Client: What surface does this binder cover?

Consultant: It lies across helices and loops of a fungal cytochrome b5 heme-binding domain-containing protein. Aromatic side chains and leucines form the middle of the patch, with lysines, an arginine and the target's N-terminal stretch around the edge.

Client: Here is the target: MMEPTTKPTHPPKDDPISVDDLKQFDGSDESKPVYVAVKGDIFDVSPKREMYAPGKGYHIFAGKDGSRGLGMSSLKPEDAVSDYSTLDDKQLKVLNDWHAYYTKRYNIVGKVVQS

And here is the starting design, a helical minibinder of 82 residues: SRLYIIKLILLKQILPILMHDFDSDNEPFADLVDEIMLIIMEFNSDMSNAKSDEEIEKVIEQFNKDADKMFEKVVKVFKQLQ

How should I take your answers about edits to the binder?

Consultant: However plausible, the structures and binding effects are all computed, not measured.

Client: The first design is A30W, in binder helix 2, where alanine has a backbone hydrogen bond with target Y101. Is binding gained or reduced?

Consultant: Neither; predicted binding is about unchanged. Tryptophan keeps that bond and rests against target Y101 and R105, but binder F22 loses contact with target Y101 and K104, so the changes may cancel. The starting sequence remains the working design.

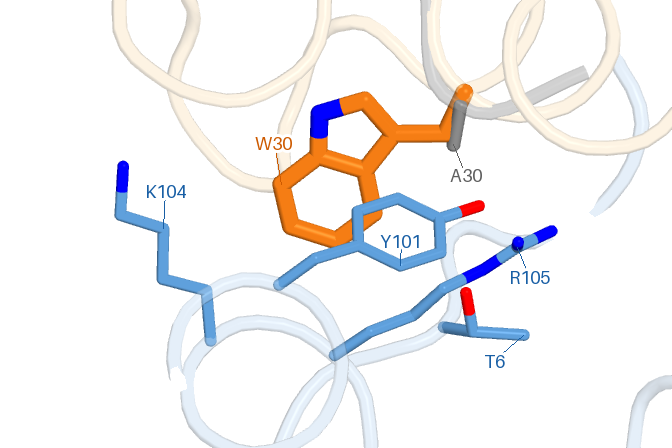
A30W beside target Y101, K104 and R105, with the old side chain gray, the new one orange and target residues blue. Each close-up shows one of several predicted models, with close polar atoms joined by dashes; a bond that most other predictions lack is treated as absent in the text.

Client: In helix 1, binder M19 touches target D97, W98 and Y101. In helix 2, binder E27 bonds with target T6, K48 and R105, and binder M37 meets target W98. Would you expect M19L, E27D and M37Y to destabilise the complex?

Consultant: Yes, it is likely destabilised, so the edits are dropped. Leucine retains only target Y101, and tyrosine still meets W98. The shorter aspartate has a backbone hydrogen bond with target T5 but no salt bridges. Lost reach may matter, though no edit is isolated.

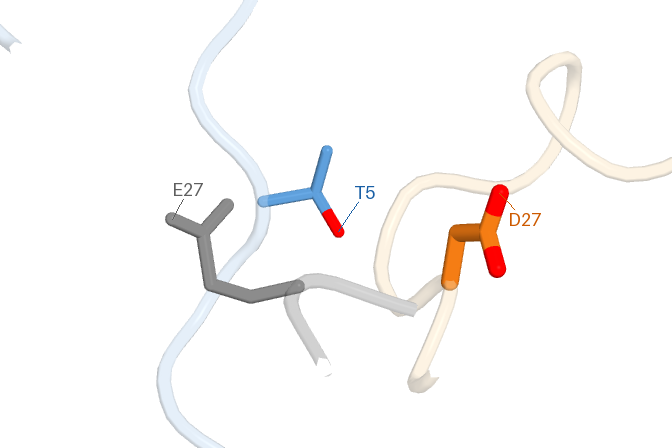
E27D near target T5, with the old binder laid onto the new pose.

Client: Next come D25G in the loop after helix 1, and L38R and S48V in helix 2. The aspartate has no lasting contact, the leucine lies against target G57 and Y58, and the serine grazes target K76. Does this variant lose affinity?

Consultant: Yes, much predicted affinity is lost. Arginine keeps a backbone hydrogen bond with target Y58 but loses the packing, and neither glycine nor valine engages the target. A charged side chain probably suits leucine's site poorly.

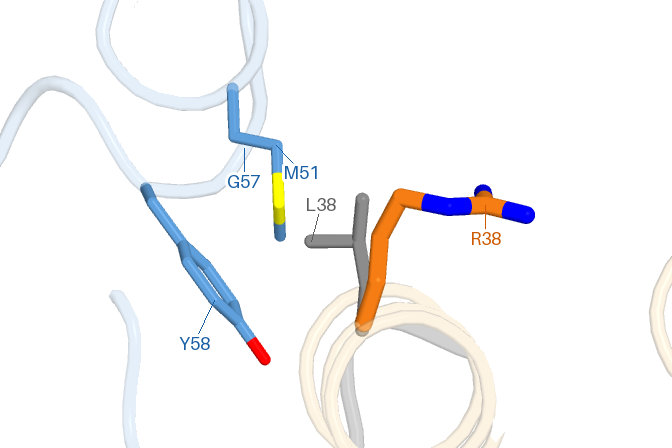
L38R with target M51, G57 and Y58.

Client: Binder D34, in helix 2, hydrogen-bonds with target Y58 and Y101 and pairs with R105. Binder M19 covers target D97, W98 and Y101, while the binder loop's N26 has no steady partner. Is binding gained or reduced with M19E, N26D and D34Y?

Consultant: Greatly reduced, by prediction. The binder cannot be placed reliably, so new contacts are unknown. Putting charge against aromatic rings and replacing a well-connected carboxylate with a bulky ring are both plausible causes.

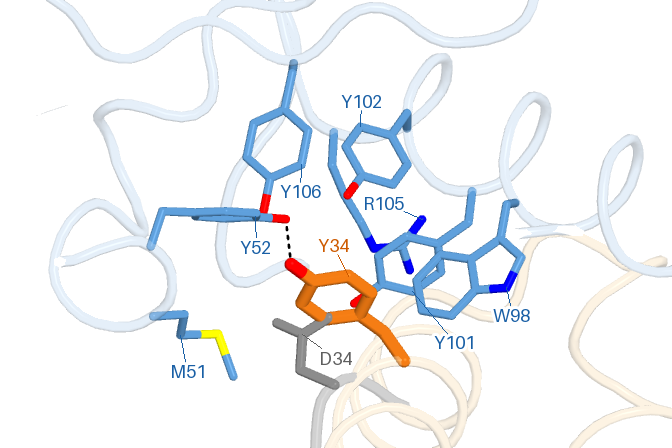
D34Y amid target M51, W98, Y101 and R105.

Client: Binder S45, farther along helix 2, only brushes target L75. Would you expect S45T to destabilise the complex?

Consultant: No, the complex is likely stabilised, and S45T enters the working design. Threonine hydrogen-bonds to the backbone of target L75 and packs against that leucine. Its extra methyl probably supplies nonpolar contact while helping orient the hydroxyl. Binder D25 also gains a salt bridge with target K7.

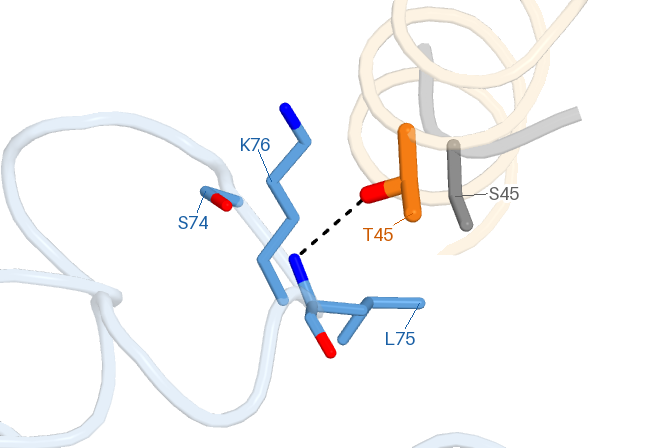
S45T beside target S74, L75 and K76.

Client: In helix 2, binder M41 nestles among target Y58, F61, L70, S73 and L75. Binder N44 and T45 bond to the target backbone at S73 and L75 respectively. Does the M41Y, N44R and T45F variant lose affinity?

Consultant: Yes, modelled affinity falls sharply. Tyrosine hydrogen-bonds to target W98 but leaves Y58, F61 and L70. Arginine only skims the surface, and phenylalanine meets target L75 and K76. Both bonds to the target backbone disappear, and the added bulk apparently cannot compensate.

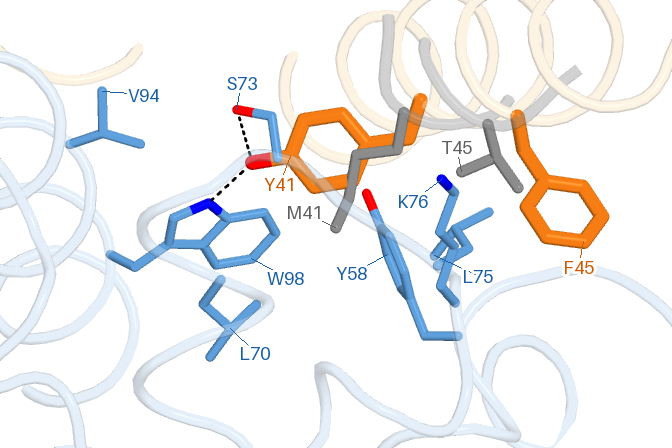
M41Y and T45F with target Y58, S73, L75, K76 and W98.

Client: Binder F22, in the loop, leans on target Y101 and K104. Binder E27 links target T5, T6, K48 and R105, and binder M41 fills that largely nonpolar pocket. Is binding gained or reduced with F22G, E27Q and M41E?

Consultant: Predicted binding is heavily reduced, and no trustworthy arrangement of the complex emerges. Burying glutamate in the pocket could be costly, as could removing the ring and neutralising a salt-bridging acid.

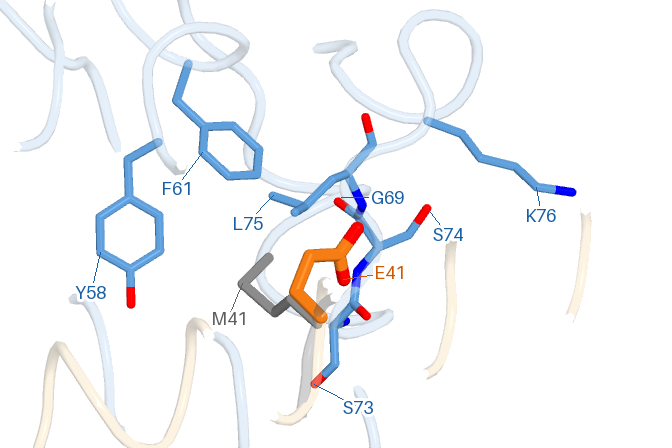
M41E laid onto the earlier design's pose, near target Y58, F61, S73 and L75.

Client: Now take N26Y, E27A and L38N. The asparagine touches target M2, the glutamate holds its salt bridges to target K48 and R105, and the leucine covers target G57 and Y58. Would you expect these to destabilise the complex?

Consultant: Yes, it is likely destabilised by a wide margin. Tyrosine finds no steady partner, alanine lies along target E3, P4 and T5 without the salt bridges, and the new asparagine loses target G57. Lost charge pairing and poorer packing may both contribute.

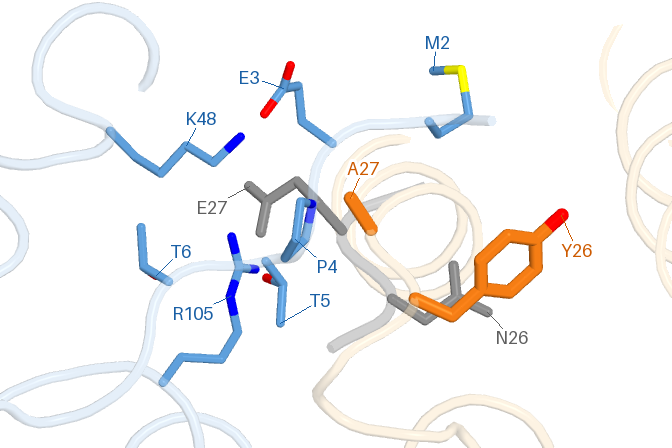
E27A and N26Y with target M2 through T6, K48 and R105.

Client: Binder L81, in helix 3, rests on target M2. Does the L81H variant lose affinity?

Consultant: No, computed affinity is roughly preserved. Histidine makes no lasting target contact, which suggests that leucine's peripheral contact is worth little. The working design keeps leucine.

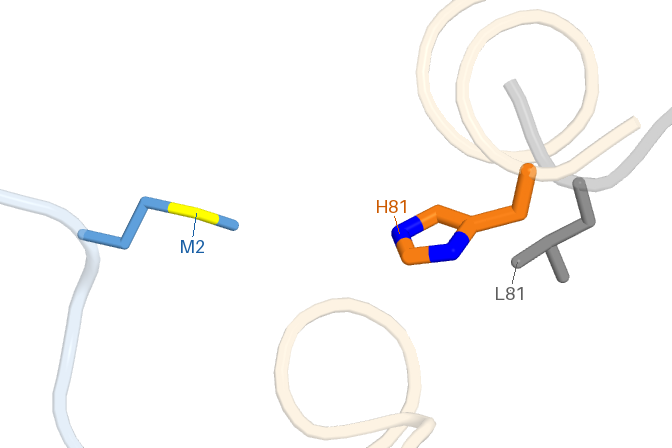
L81H near target M2.

Client: Binder D25 pairs with target K7. In helix 2, binder V33 sits against target Y101 and binder E42 grazes target L75. Is binding gained or reduced with D25N, V33N and E42D?

Consultant: Much reduced, in the prediction. The salt bridge goes, and binder S24 also loses target K7. The other edited positions keep their contacts, though polar asparagine may be a poorer neighbour than valine for the ring of target Y101.

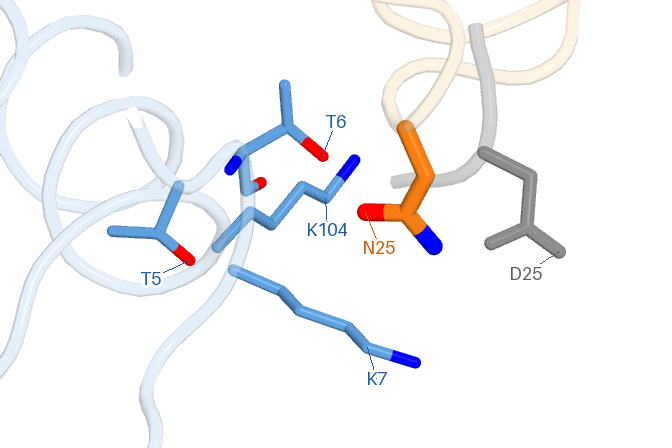
D25N with target T5, T6, K7 and K104.

Client: Return to binder F22 against target Y101 and K104, binder E27 with its salt bridges, and binder M41 in the pocket. Would you expect F22Y, E27P and M41Q to destabilise the complex?

Consultant: Yes, it is likely destabilised severely. Tyrosine adds a hydrogen bond to the backbone of target T6, but proline keeps only target T5, and glutamine only target S73 and L75. Binder D34 also loses its bond to target Y101. These losses seem to outweigh anything tyrosine adds.

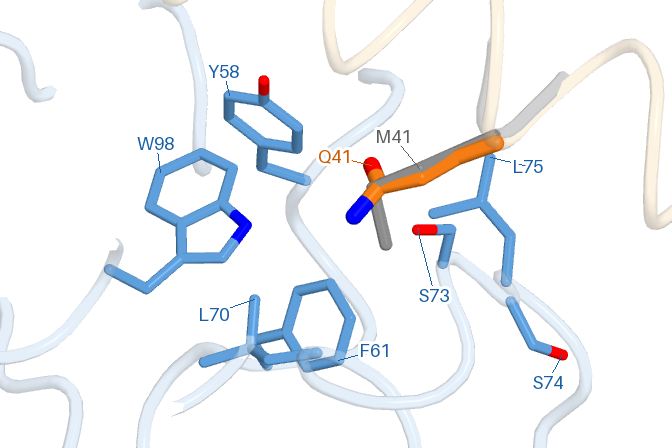
M41Q among target Y58, F61, L70, S73 and L75.

Client: What about L38N alone, replacing the leucine that covers target G57 and Y58? Does this variant lose affinity?

Consultant: Yes, predicted affinity is lost. Asparagine keeps the packing and backbone hydrogen bond with target Y58 but no longer covers G57. Arginine loses that contact too, so the site appears to prefer a nonpolar side chain lying close over the glycine.

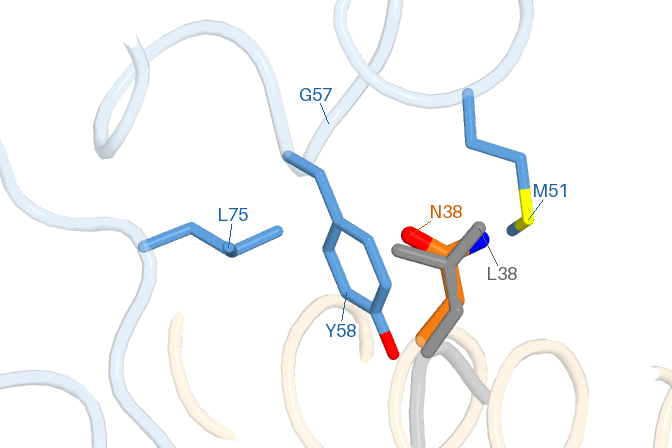
L38N with target M51, G57, Y58 and L75.

Client: Binder D25 has its bridge to target K7, binder I40 in helix 2 just reaches target S73, and binder M41 occupies the pocket. Is binding gained or reduced with D25N, I40L and M41N?

Consultant: It is expected to be greatly reduced. The bridge breaks, leucine makes no steady contact, and binder N41 loses target Y58, F61 and L70. New hydrogen bonds elsewhere, to target M72 and K76, apparently cannot make up for the lost bridge and underfilled pocket.

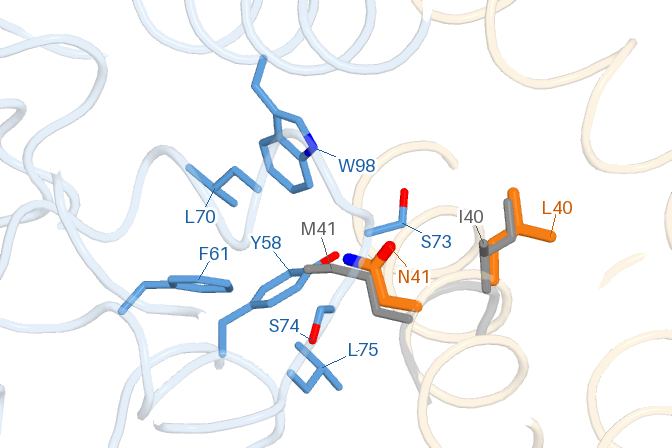
M41N and I40L near target Y58, F61, L70, S73 and L75.

Client: Binder P16, in helix 1, brushes target D97. Binder M37 meets target W98, and binder L81 meets target M2. Would you expect P16S, M37G and L81H to destabilise the complex?

Consultant: No, it is likely stabilised greatly, and all three join the working design. Serine has no steady contact, histidine touches target M2, and glycine hardly reaches target Y58 and W98. Yet binder V33 and M41 now pack against target W98, although the methionine leaves target L70. Removing a side chain may let the helix settle closer, and replacing proline may ease helix 1. L81H alone is about neutral, but the other two edits cannot be separated.

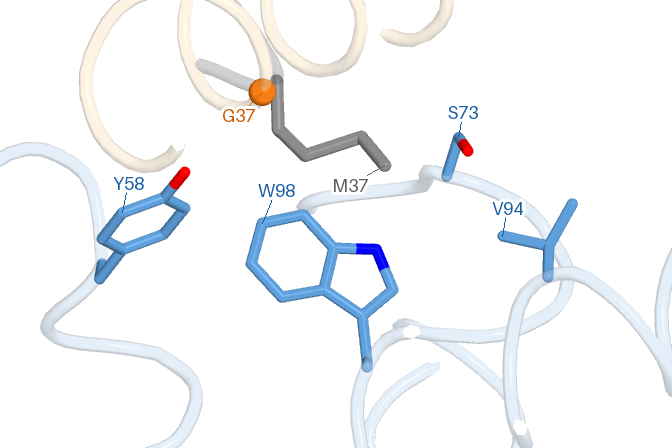
M37G with target Y58, S73, V94 and W98.

Client: Binder M19 touches target D97, W98 and Y101, with a backbone hydrogen bond to K104. Binder D21, in helix 1, has no steady partner, and binder N26 skims target M2 and T5. Does the M19I, D21S and N26E variant lose affinity?

Consultant: No, predicted affinity is about preserved, and the working design stands. Isoleucine gives up only target W98, while serine and glutamate make no lasting contact. Binder H20 gains packing against target D97, perhaps offsetting small losses around the loop.

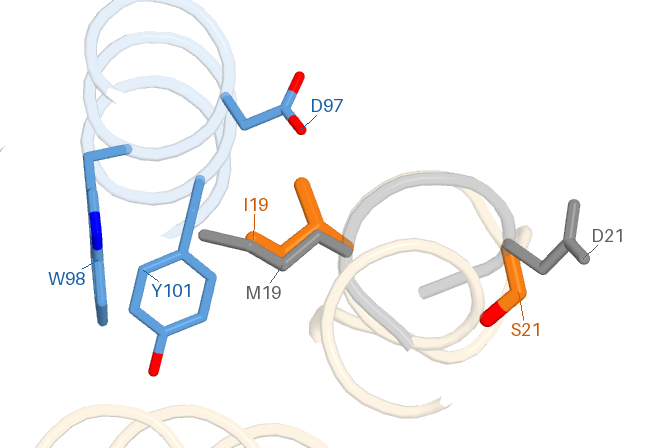
M19I and D21S with target D97, W98 and Y101.

Client: Binder D23, in the loop, lacks steady contacts. Binder D34 bonds with target Y58, Y101 and R105, and binder G37 grazes target Y58 and W98. Is binding gained or reduced with D23Y, D34I and G37I?

Consultant: Modelled binding is strongly reduced. Binder I34 packs against target M51, Y58, W98 and Y101 but forfeits the salt bridge and the hydrogen bond to Y101. The other new side chains add no real contact, and binder M19 loses most of its own. Nonpolar packing probably cannot replace the acid's bonds, and bulk at binder position 37 may hold the helix away.

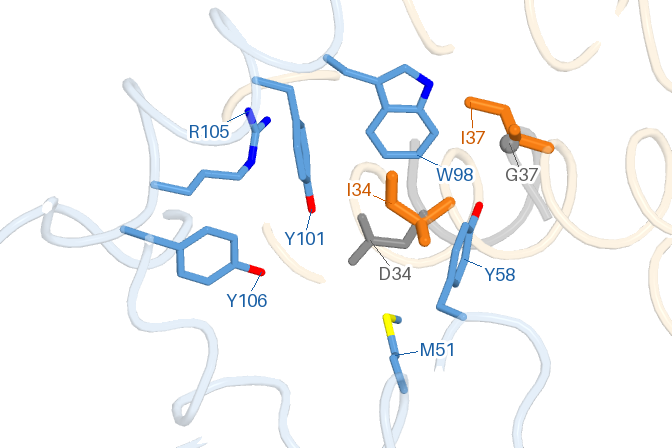
D34I and G37I with target M51, Y58, W98, Y101 and R105.

Client: Consider M19I with the loop edits S24V and D25T. The methionine contacts target D97, W98, Y101 and K104, the serine has a backbone hydrogen bond with target T5, and the aspartate pairs with target K7. Would you expect these to destabilise the complex?

Consultant: No, it is likely stabilised, and the working design takes all three. Valine packs against target Y101 and K104, with a backbone hydrogen bond to R105. Threonine rests on target K7 and bonds backbone to backbone with T6. Isoleucine again loses target W98, and binder E27 loses target K48. Since M19I also appears in a neutral design, the loop edits are the likelier cause, though that is unproven.

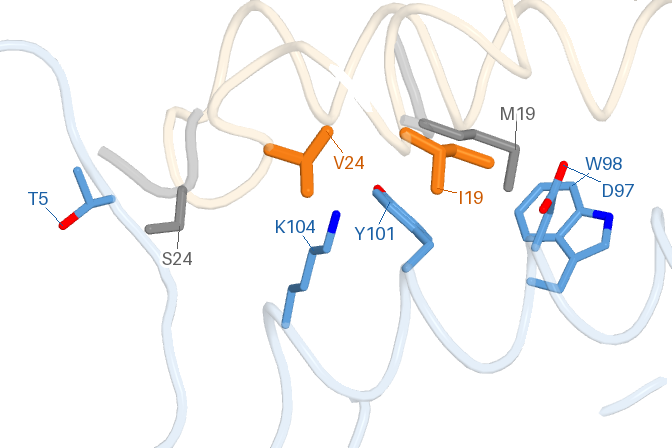
M19I and S24V with target T5, D97, W98, Y101 and K104.

Client: Which design comes out best overall?

Consultant: This latest one, predicted to bind far better than the start and with a confidently modelled interface. It carries P16S, M19I, S24V, D25T, M37G, S45T and L81H: SRLYIIKLILLKQILSILIHDFDVTNEPFADLVDEIGLIIMEFNTDMSNAKSDEEIEKVIEQFNKDADKMFEKVVKVFKQHQ

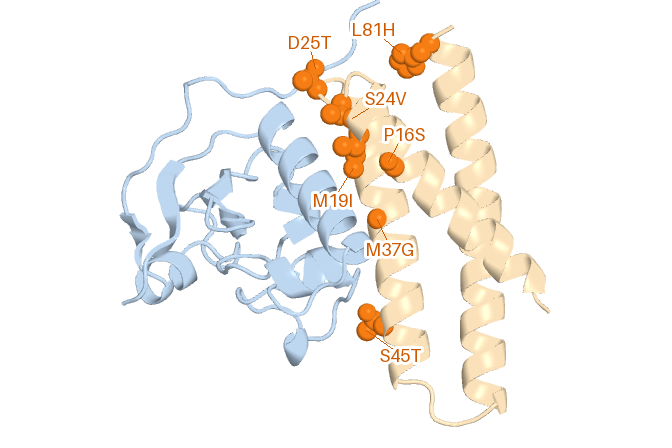
The final complex, with the target pale blue, the binder pale orange and side chains that differ from the start as orange spheres.

Client: So what does this target want from a binder?

Consultant: The predictions favor a nonpolar face on helix 2: methionine at binder position 41 against target Y58, F61, L75 and W98, leucine at 38 over target G57 and Y58, and valine at 33 against target W98 and Y101. Between them, a minimal residue at binder position 37 seems to leave useful room. Threonine at 45 offers target L75 both a hydrogen bond and packing, beside asparagine at 44 bonding to target S73.

Around that core they favor acids at binder positions 27 and 34, facing target R105 and K48, nonpolar side chains at 19 and 24 against target Y101, and a loop whose backbone pairs with the target's N-terminal stretch. They disfavor designs with polar side chains at binder positions 33, 38 or 41, bulky rings at 37 or 41, or either acid removed. Single edits support the preferences at 38 and 45; the rest is inferred from combined edits and is less certain.